# Changes to a minibinder against methylated-DNA--protein-cysteine methyltransferase

The target was methylated-DNA--protein-cysteine methyltransferase from Actinomycetes.

Target sequence: MSETARWATVNTPDGPFTLIADDNDRILASGWVDDPDYLAALIHSRIQPETVRHAPLAELTGAVEAYYAGDHDIVTKIPVRQHSGDFLLHAWDVLRAVDAGEVVTYSEFAERAGNAPAIRAAASACARNAAALFVPCHRVIGKSGKLTGFRYGVDIKRSLLEREAA

Starting binder sequence: DKMTDEEHNLVASYLVSEEFAKAVAFLEERKDKGEDYRKLYELAKKMKAVDDEYIRFDYLIQAIDILFPQN

This is the structural model for those sequences.
Amino acid sequence: MSETARWATVNTPDGPFTLIADDNDRILASGWVDDPDYLAALIHSRIQPETVRHAPLAELTGAVEAYYAGDHDIVTKIPVRQHSGDFLLHAWDVLRAVDAGEVVTYSEFAERAGNAPAIRAAASACARNAAALFVPCHRVIGKSGKLTGFRYGVDIKRSLLEREAA
Amino acid sequence: DKMTDEEHNLVASYLVSEEFAKAVAFLEERKDKGEDYRKLYELAKKMKAVDDEYIRFDYLIQAIDILFPQN
């Protein structure tokens, strides 16, 4: 099987942002790190690429640049490829439908995602999301608006939400 | 003893809300009931004690794997 993936890093006001894409330019993993190996480890074993090489990904890095320039919806149009059971796949699709400027509580997110207990759905989807920004788990917040449970830290989560509210 | 679904949801709620003292108190009373209670108790204590957000998130992932295992 061809399982070569490409990675690129783009500088953002929140620091370096790295993304990994498959042969069809679908996002496999992304986040605010300058370490493609860290992100590759987040990819589910069933879709883990055999190799990850540095290469230009101008459309994908351009989407990140456009996000920071104020087009907050462009990243949700970029294809994402994640692997899990049907429940988590659906939960991530529900997250992608949460618009920039909208926030949901864990309970509201779980209700949109289906029959799973509210906290189980929200906790699992946020904890296991490999494709930060492109799957916007930063828009899920705690009860009473508390910003918790973000892989890249609450400061970046706050920055993203403040940009999206503007 | 196996944790109930209600106990899973309660512990998860405490951990994602960073109510670590509540998680620790709940689990301390139950740490001898089974391996999952004990493992979650130790993780909750680590999450309460650590200042590094990245390390704390790694502990959260380990706790979620116990609370809501895949496969």

All structures and binding outcomes described here were computed predictions, and none was measured.

## Helices 1 and 4 and the binder's tail

Design 1, p.Phe57Glu/p.Phe68Glu, ranked worse than the starting binder, which remained the incumbent, the best design so far. Two aromatic rings, one in helix 4 and one in the C-terminal tail, became negatively charged side chains. Neither binder could be placed reliably on the target, so the loss of hydrophobic surface was only a possible explanation.

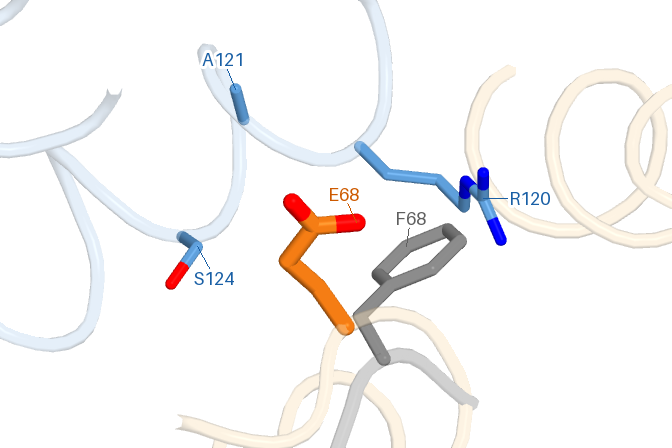
The p.Phe68Glu change, with the old side chain in gray, the new one in orange, and target Arg120, Ala121 and Ser124 in blue. These views use one predicted model apiece and draw its polar contacts as dashes; some don't hold up in repeat predictions, and the text doesn't count them.

In design 2, p.Val16Met/p.Phe57Leu, predicted binding was reduced. A branched side chain in helix 1 became longer and more flexible, while position 57 stayed hydrophobic but lost its ring. The binding mode remained uncertain, and the two effects could not be separated.

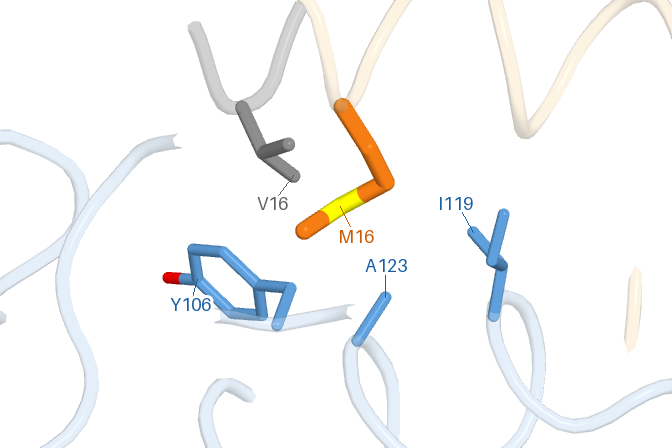
The p.Val16Met change beside target Tyr106, Ile119 and Ala123.

Design 3 carried p.Val16Lys alone and was inferior by the score. It put a positive charge at a hydrophobic position on helix 1. Burying lysine is generally costly, but no trustworthy model of the complex showed whether that happened here.

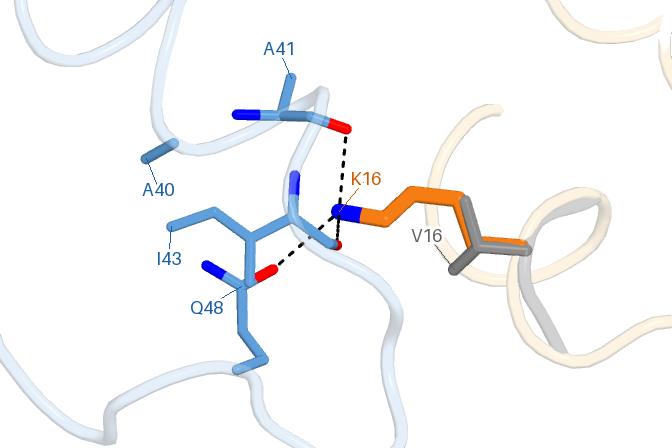
The p.Val16Lys change near target Ala40, Ala41, Ile43 and Gln48, with the old binder superimposed on the new pose.

Design 4, p.Asn9Trp, was predicted to be damaging. A small amide on helix 1, able to donate and accept hydrogen bonds, gave way to a bulky indole. The added surface did not settle the binder into a dependable position.

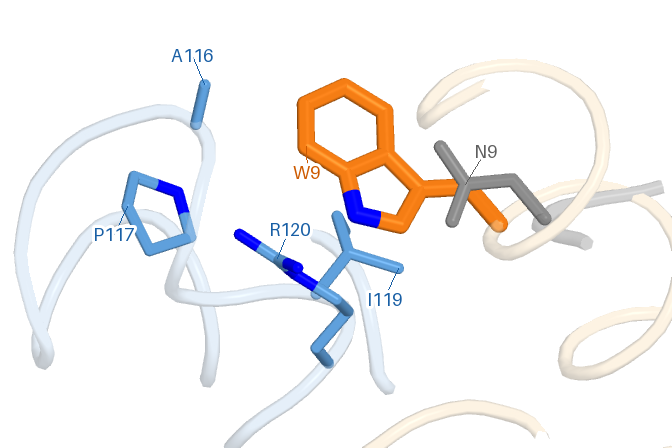
The p.Asn9Trp change with target Ala116, Pro117, Ile119 and Arg120.

At the same position, p.Asn9Lys made design 5 rank worse, again without a credible placement. Since both an aromatic and a charged replacement fared poorly, asparagine's size or hydrogen-bonding pattern may have mattered.

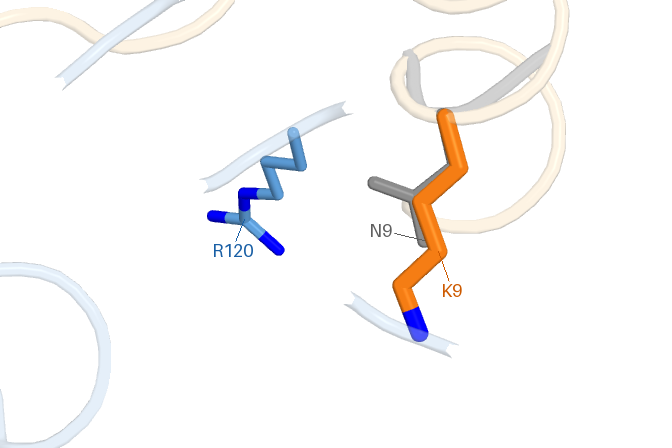
The p.Asn9Lys change near target Arg120, with the old binder overlaid on the new pose.

Design 6, p.Phe68Tyr, left predicted binding essentially unchanged. With a hydroxyl added to the tail's ring, the model did give a defined arrangement: Tyr68 lay against target Arg120, and its backbone formed a hydrogen bond with target Arg128. These contacts brought no advantage in rank, and the starting binder was retained.

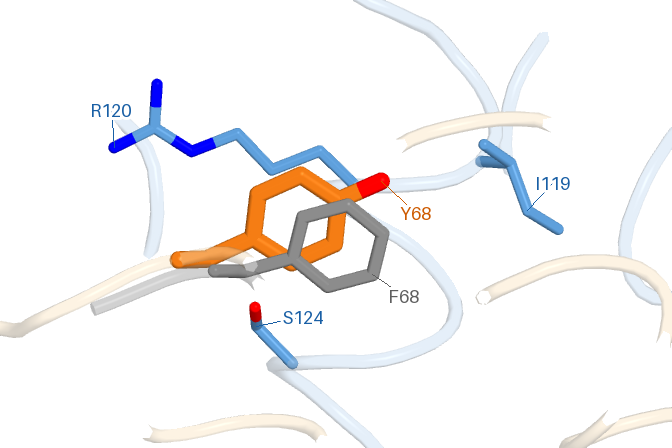
The p.Phe68Tyr change beside target Ile119, Arg120 and Ser124.

## Helix 2 and the loop behind the interface

Design 7, p.Glu28Lys, ranked far better and became the incumbent. The complex now had a well-defined geometry, yet Lys28, in the binder's helix 2, made no persistent contact with the target. Direct contacts therefore did not explain the gain. The charge reversal may have altered the binder's internal electrostatics or favored a suitable arrangement of its helices. Lys28 was carried forward.

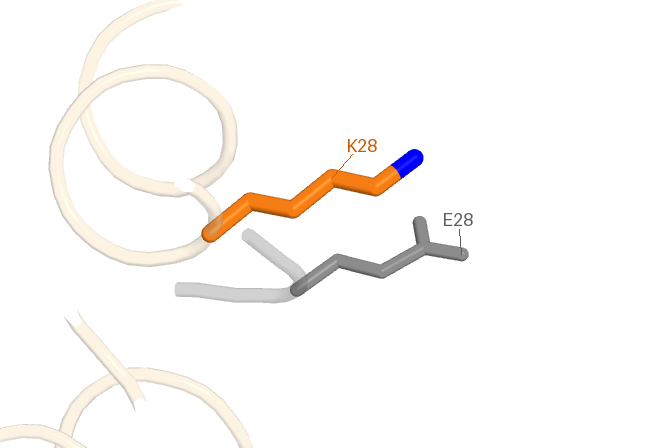
The p.Glu28Lys change, with no target residue near enough to draw.

With p.Gly34Ser, design 8 was far inferior to the new incumbent by the score. Neither residue at this loop position consistently touched the target, so the contacts again offered no explanation. Glycine can adopt backbone angles that are unfavorable for other residues, and the loop may have needed that freedom.

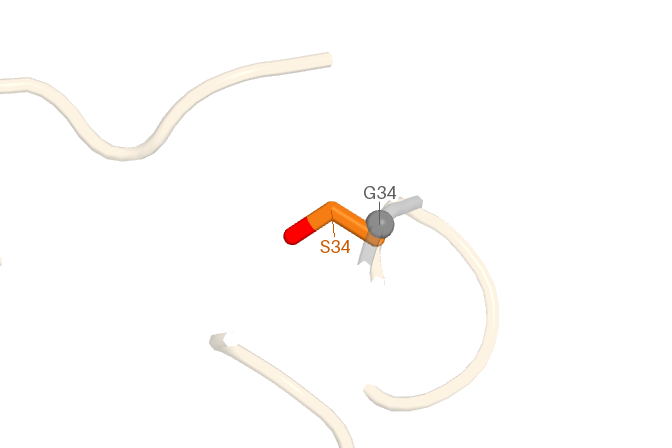
The p.Gly34Ser change, with no target residue within drawing range.

## The binding face from target Arg120 to Val154

Design 9, p.Ile64Leu/p.Phe68Pro, greatly reduced predicted binding. In helix 4, Ile64 had rested on target Ala123 and Ser124, whereas leucine reached only Ala123. Binder Phe68 had nestled among target Leu88, Arg120, Ala121 and Ser124, with a backbone hydrogen bond to Arg128. Proline made only a backbone hydrogen bond to target Arg120.

The binder also shifted, and its Asp5, Ala12 and Ser17 lost their packing against target Arg120, Ile119 and Lys143, respectively. Replacing a broad ring with a compact, backbone-restricting residue plausibly loosened the tail, although the change at position 64 could also have contributed.

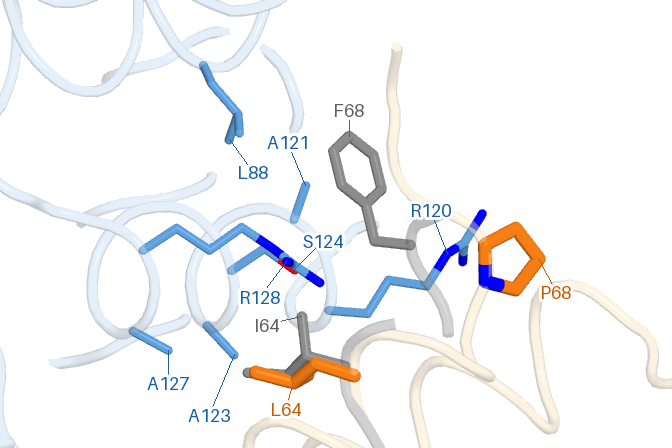
The p.Ile64Leu/p.Phe68Pro changes with target Leu88, Arg120, Ala121, Ala123, Ser124, Ala127 and Arg128.

Design 10 combined p.Ala12Arg/p.Glu53Asp and was predicted to be severely damaging. In the incumbent, Ala12 of helix 1 sat against target Ile119 and Arg120, while Glu53 of helix 4 touched target Gly153 and hydrogen-bonded to the backbone of Val154. The variant could no longer be positioned with confidence. Arginine may have crowded a tight site and repelled target Arg120, or the shorter aspartate may have fallen short of its partner.

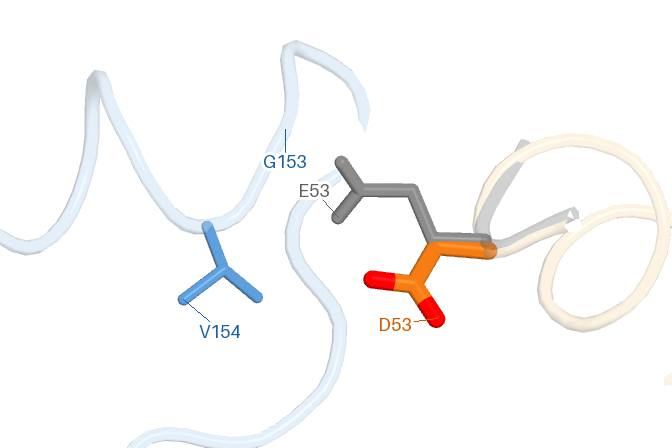
The p.Glu53Asp change near target Gly153 and Val154, with the variant superimposed on the earlier design's pose.

Design 11, p.Ser17Asn/p.Ile61Val, improved predicted binding and became the incumbent. Ser17 in helix 1 had simply rested against target Lys143. Asparagine kept that contact and added a hydrogen bond to the lysine's backbone. In helix 4, Ile61 had packed against target Ala127, while the smaller valine only grazed Ala127 and Arg151. A hydrogen bond from the backbone of binder Val16 to target Thr148 also disappeared.

The longer reach of the amide was a plausible source of the gain, but neither change was tested alone. Both were carried forward with Lys28.

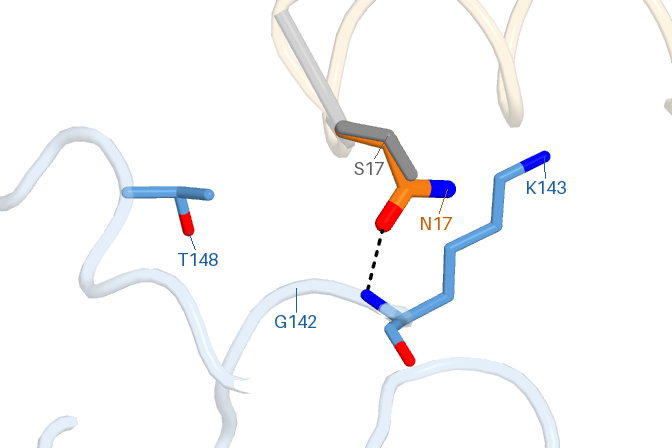
The p.Ser17Asn change beside target Gly142, Lys143 and Thr148.

The pair p.Ala12Ile/p.Phe57Leu made design 12 rank far worse, and the binding mode became uncertain. Binder Phe57 had lain across target Gly149, Phe150 and Arg151, a stretch that leucine may cover less well than a flat ring. Isoleucine added branched bulk where alanine had fitted against target Ile119 and Arg120. Both designs that enlarged position 12 thus lost their placement, suggesting limited room, though each contained a second change.

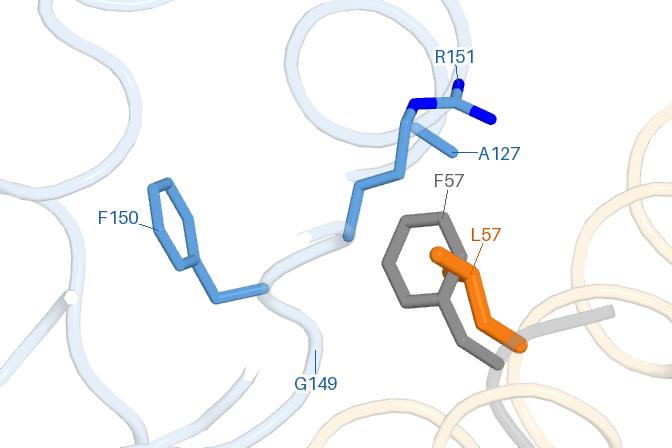
The p.Phe57Leu change with target Ala127, Gly149, Phe150 and Arg151.

Design 13, p.Phe68Tyr/p.Gln70Glu, was predicted to be tolerated, with no gain over the incumbent. Tyrosine reproduced the contacts of Phe68. Farther along the tail, Glu70 kept glutamine's packing against target Arg128 and added a salt bridge to it, plus a hydrogen bond to target Ser84. The backbone bond from binder Val16 to target Thr148 returned too. The new polar interactions may only have repaid the cost of taking those groups out of water, and neither change was kept.

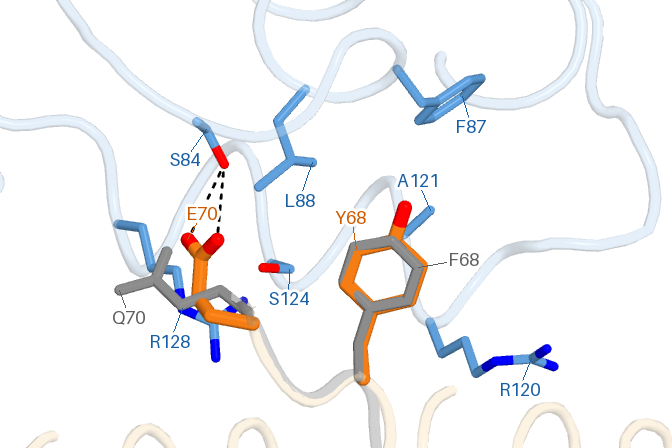
The p.Phe68Tyr/p.Gln70Glu changes among target Ser84, Phe87, Leu88, Arg120, Ala121, Ser124 and Arg128.

For design 14, p.Asn17Val/p.Glu53Ile, predicted binding was sharply reduced. Neither hydrophobic side chain could maintain its predecessor's hydrogen bond to the target backbone, at Lys143 or Val154. Val17 merely brushed target Gly142, Lys146 and Thr148, and Ile53 skimmed target Arg151, Tyr152 and Gly153. Binder Ala12 also lost its packing with target Ile119, and binder Glu18 its bond to the backbone of target Gly149. This stretch of target backbone appeared to prefer polar partners, though each position's share was unresolved.

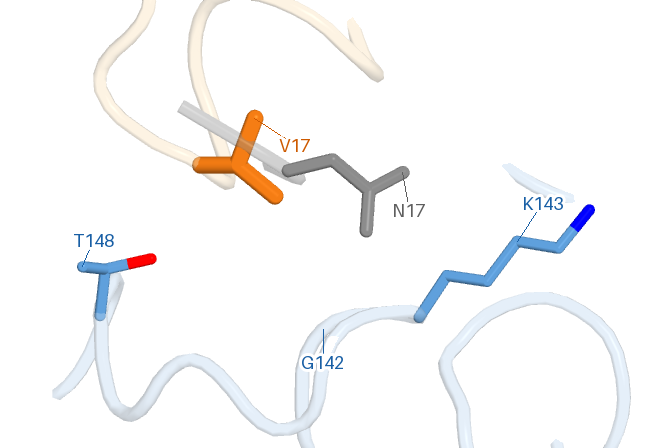
The p.Asn17Val change beside target Gly142, Lys143 and Thr148.

Design 15, p.Phe57Tyr, ranked about level with the incumbent and was not adopted. Tyrosine covered target Gly149, Phe150 and Arg151 as phenylalanine had, and binder Ile64 gained a contact with target Ala127. The ring seemed to be the useful feature, with the hydroxyl accommodated but forming no new hydrogen bond to the target.

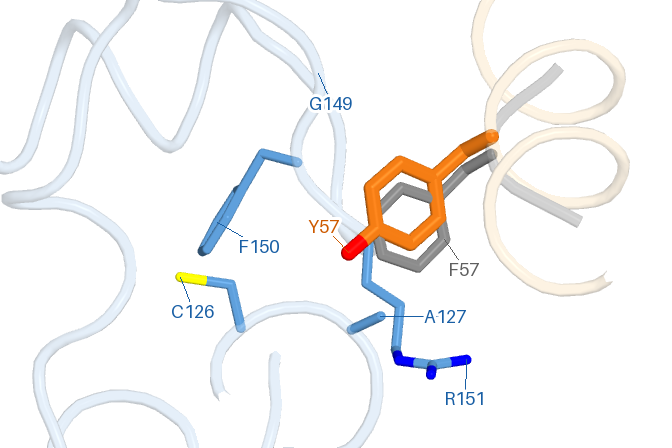
The p.Phe57Tyr change with target Cys126, Ala127, Gly149, Phe150 and Arg151.

## Around target Tyr106, Arg120 and Thr148

Design 16 introduced p.Val16Met on its own and was inferior by the score. Valine had contacted target Tyr106 and Ala123, and methionine reached Ile119 as well. Binder Val61 and Ile64 also gained packing against target Ala127. However, target Arg120 lost its salt bridge with binder Asp5 and both its hydrogen bond and packing with binder His8. The longer side chain may have nudged helix 1, adding local contact at the expense of the overall fit.

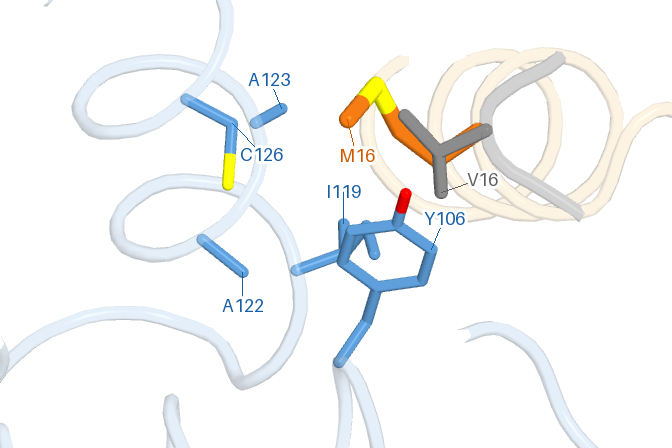
The p.Val16Met change among target Tyr106, Ile119, Ala122, Ala123 and Cys126.

Predicted binding was about unchanged in design 17, p.His8Ser, so the incumbent stayed. Histidine on helix 1 had leaned on target Arg120 and hydrogen-bonded to it, whereas the short serine made no lasting contact. That arginine also lost its salt bridge with binder Asp5, its backbone hydrogen bond with Asn9 and its packing with Ala12, while binder Ile64 gained contact with target Ala127. This network was apparently more dispensable than it looked, so the Arg120 losses alone were an unlikely explanation for design 16.

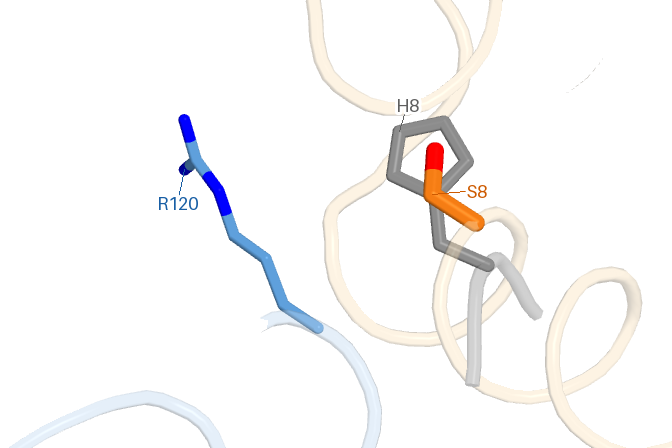
The p.His8Ser change beside target Arg120.

Design 18, p.Phe68Leu, was predicted to be tolerated but did not displace the incumbent. Leucine still lay against target Arg120 and Ala121, while the contacts with Leu88, Ser124 and Arg128 were gone. The tail therefore did not seem to require a ring. In hindsight, design 9 more likely suffered from proline itself, the change at position 64, or both.

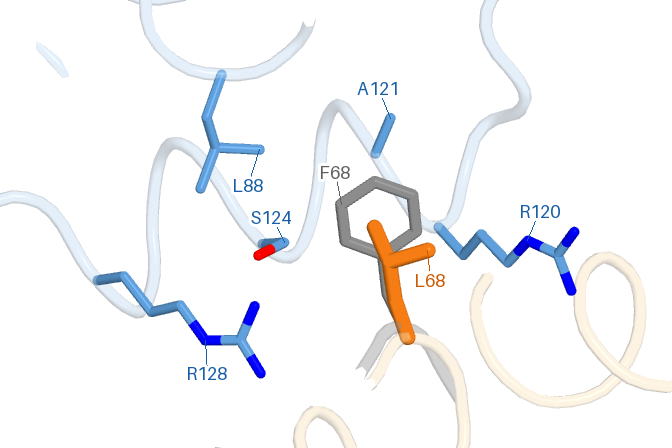
The p.Phe68Leu change with target Leu88, Arg120, Ala121, Ser124 and Arg128.

Design 19, p.Glu18Lys, ranked worse. In the loop after helix 1, glutamate had touched target Thr148 and hydrogen-bonded to the backbone of Gly149. Lysine kept only the Thr148 contact. A carboxylate can accept a hydrogen bond from a backbone amide and lysine's ammonium group cannot, which probably explained the decline.

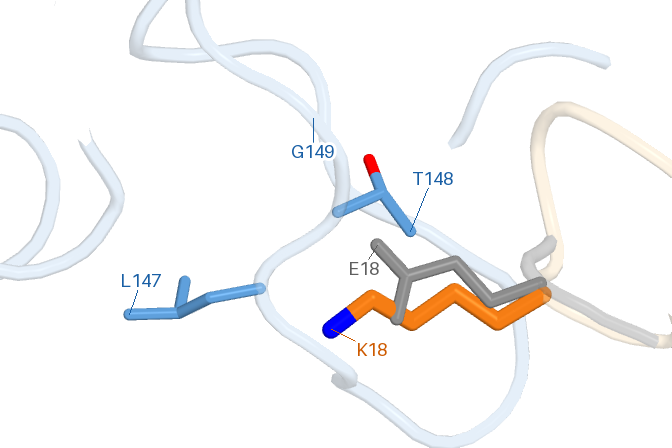
The p.Glu18Lys change near target Leu147, Thr148 and Gly149.

## The interface as a whole

The best design overall was design 11, which differed from the start by p.Ser17Asn/p.Glu28Lys/p.Ile61Val. It ranked far better than the starting binder, and its interface was modelled with confidence.

Final binder sequence: DKMTDEEHNLVASYLVNEEFAKAVAFLKERKDKGEDYRKLYELAKKMKAVDDEYIRFDYLVQAIDILFPQN

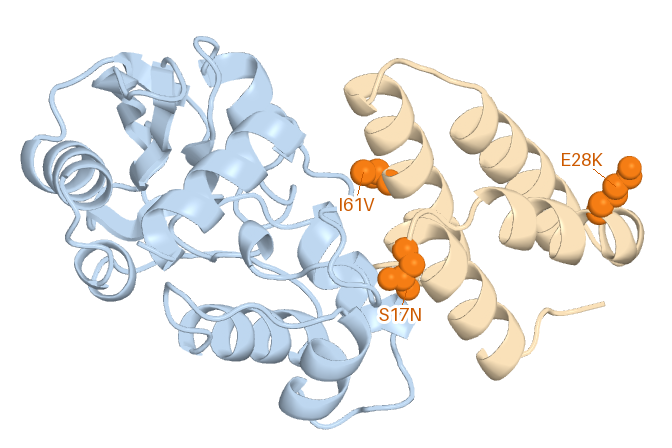
The whole final complex, with the target in pale blue, the binder in pale orange and the side chains that differ from the start as orange spheres.

Against the target's helical surface, the predictions favored compact side chains on the binder: Ala12 at target Ile119 and Arg120, Asn9 bonding to the backbone of those residues, Val16 at Tyr106 and Ala123, and Ile64 at Ala123 and Ser124. Binder position 68 accepted phenylalanine, tyrosine or leucine, consistent with a need for a sizeable hydrophobic surface. Binder Asp5, Glu19 and Asp65 formed salt bridges with target Arg120, Lys143 and Arg128, respectively, but were never changed themselves. Neither removing His8 nor adding a salt bridge at position 70 made an appreciable difference.

Along the target stretch from Lys143 to Val154, the predictions favored side chains that hydrogen-bonded to backbone, namely binder Asn17, Glu18 and Glu53, together with phenylalanine or tyrosine at position 57. Away from the interface, they strongly favored Lys28 over glutamate and Gly34 over serine.

Single changes indicated that the predictions disfavored larger side chains at binder positions 9 and 16 and lysine at 18. On the less specific evidence of paired changes, they also argued against bulk at 12, hydrophobic residues at 17 and 53, a shorter acid at 53, loss of the ring at 57, leucine at 64, and proline or glutamate at 68.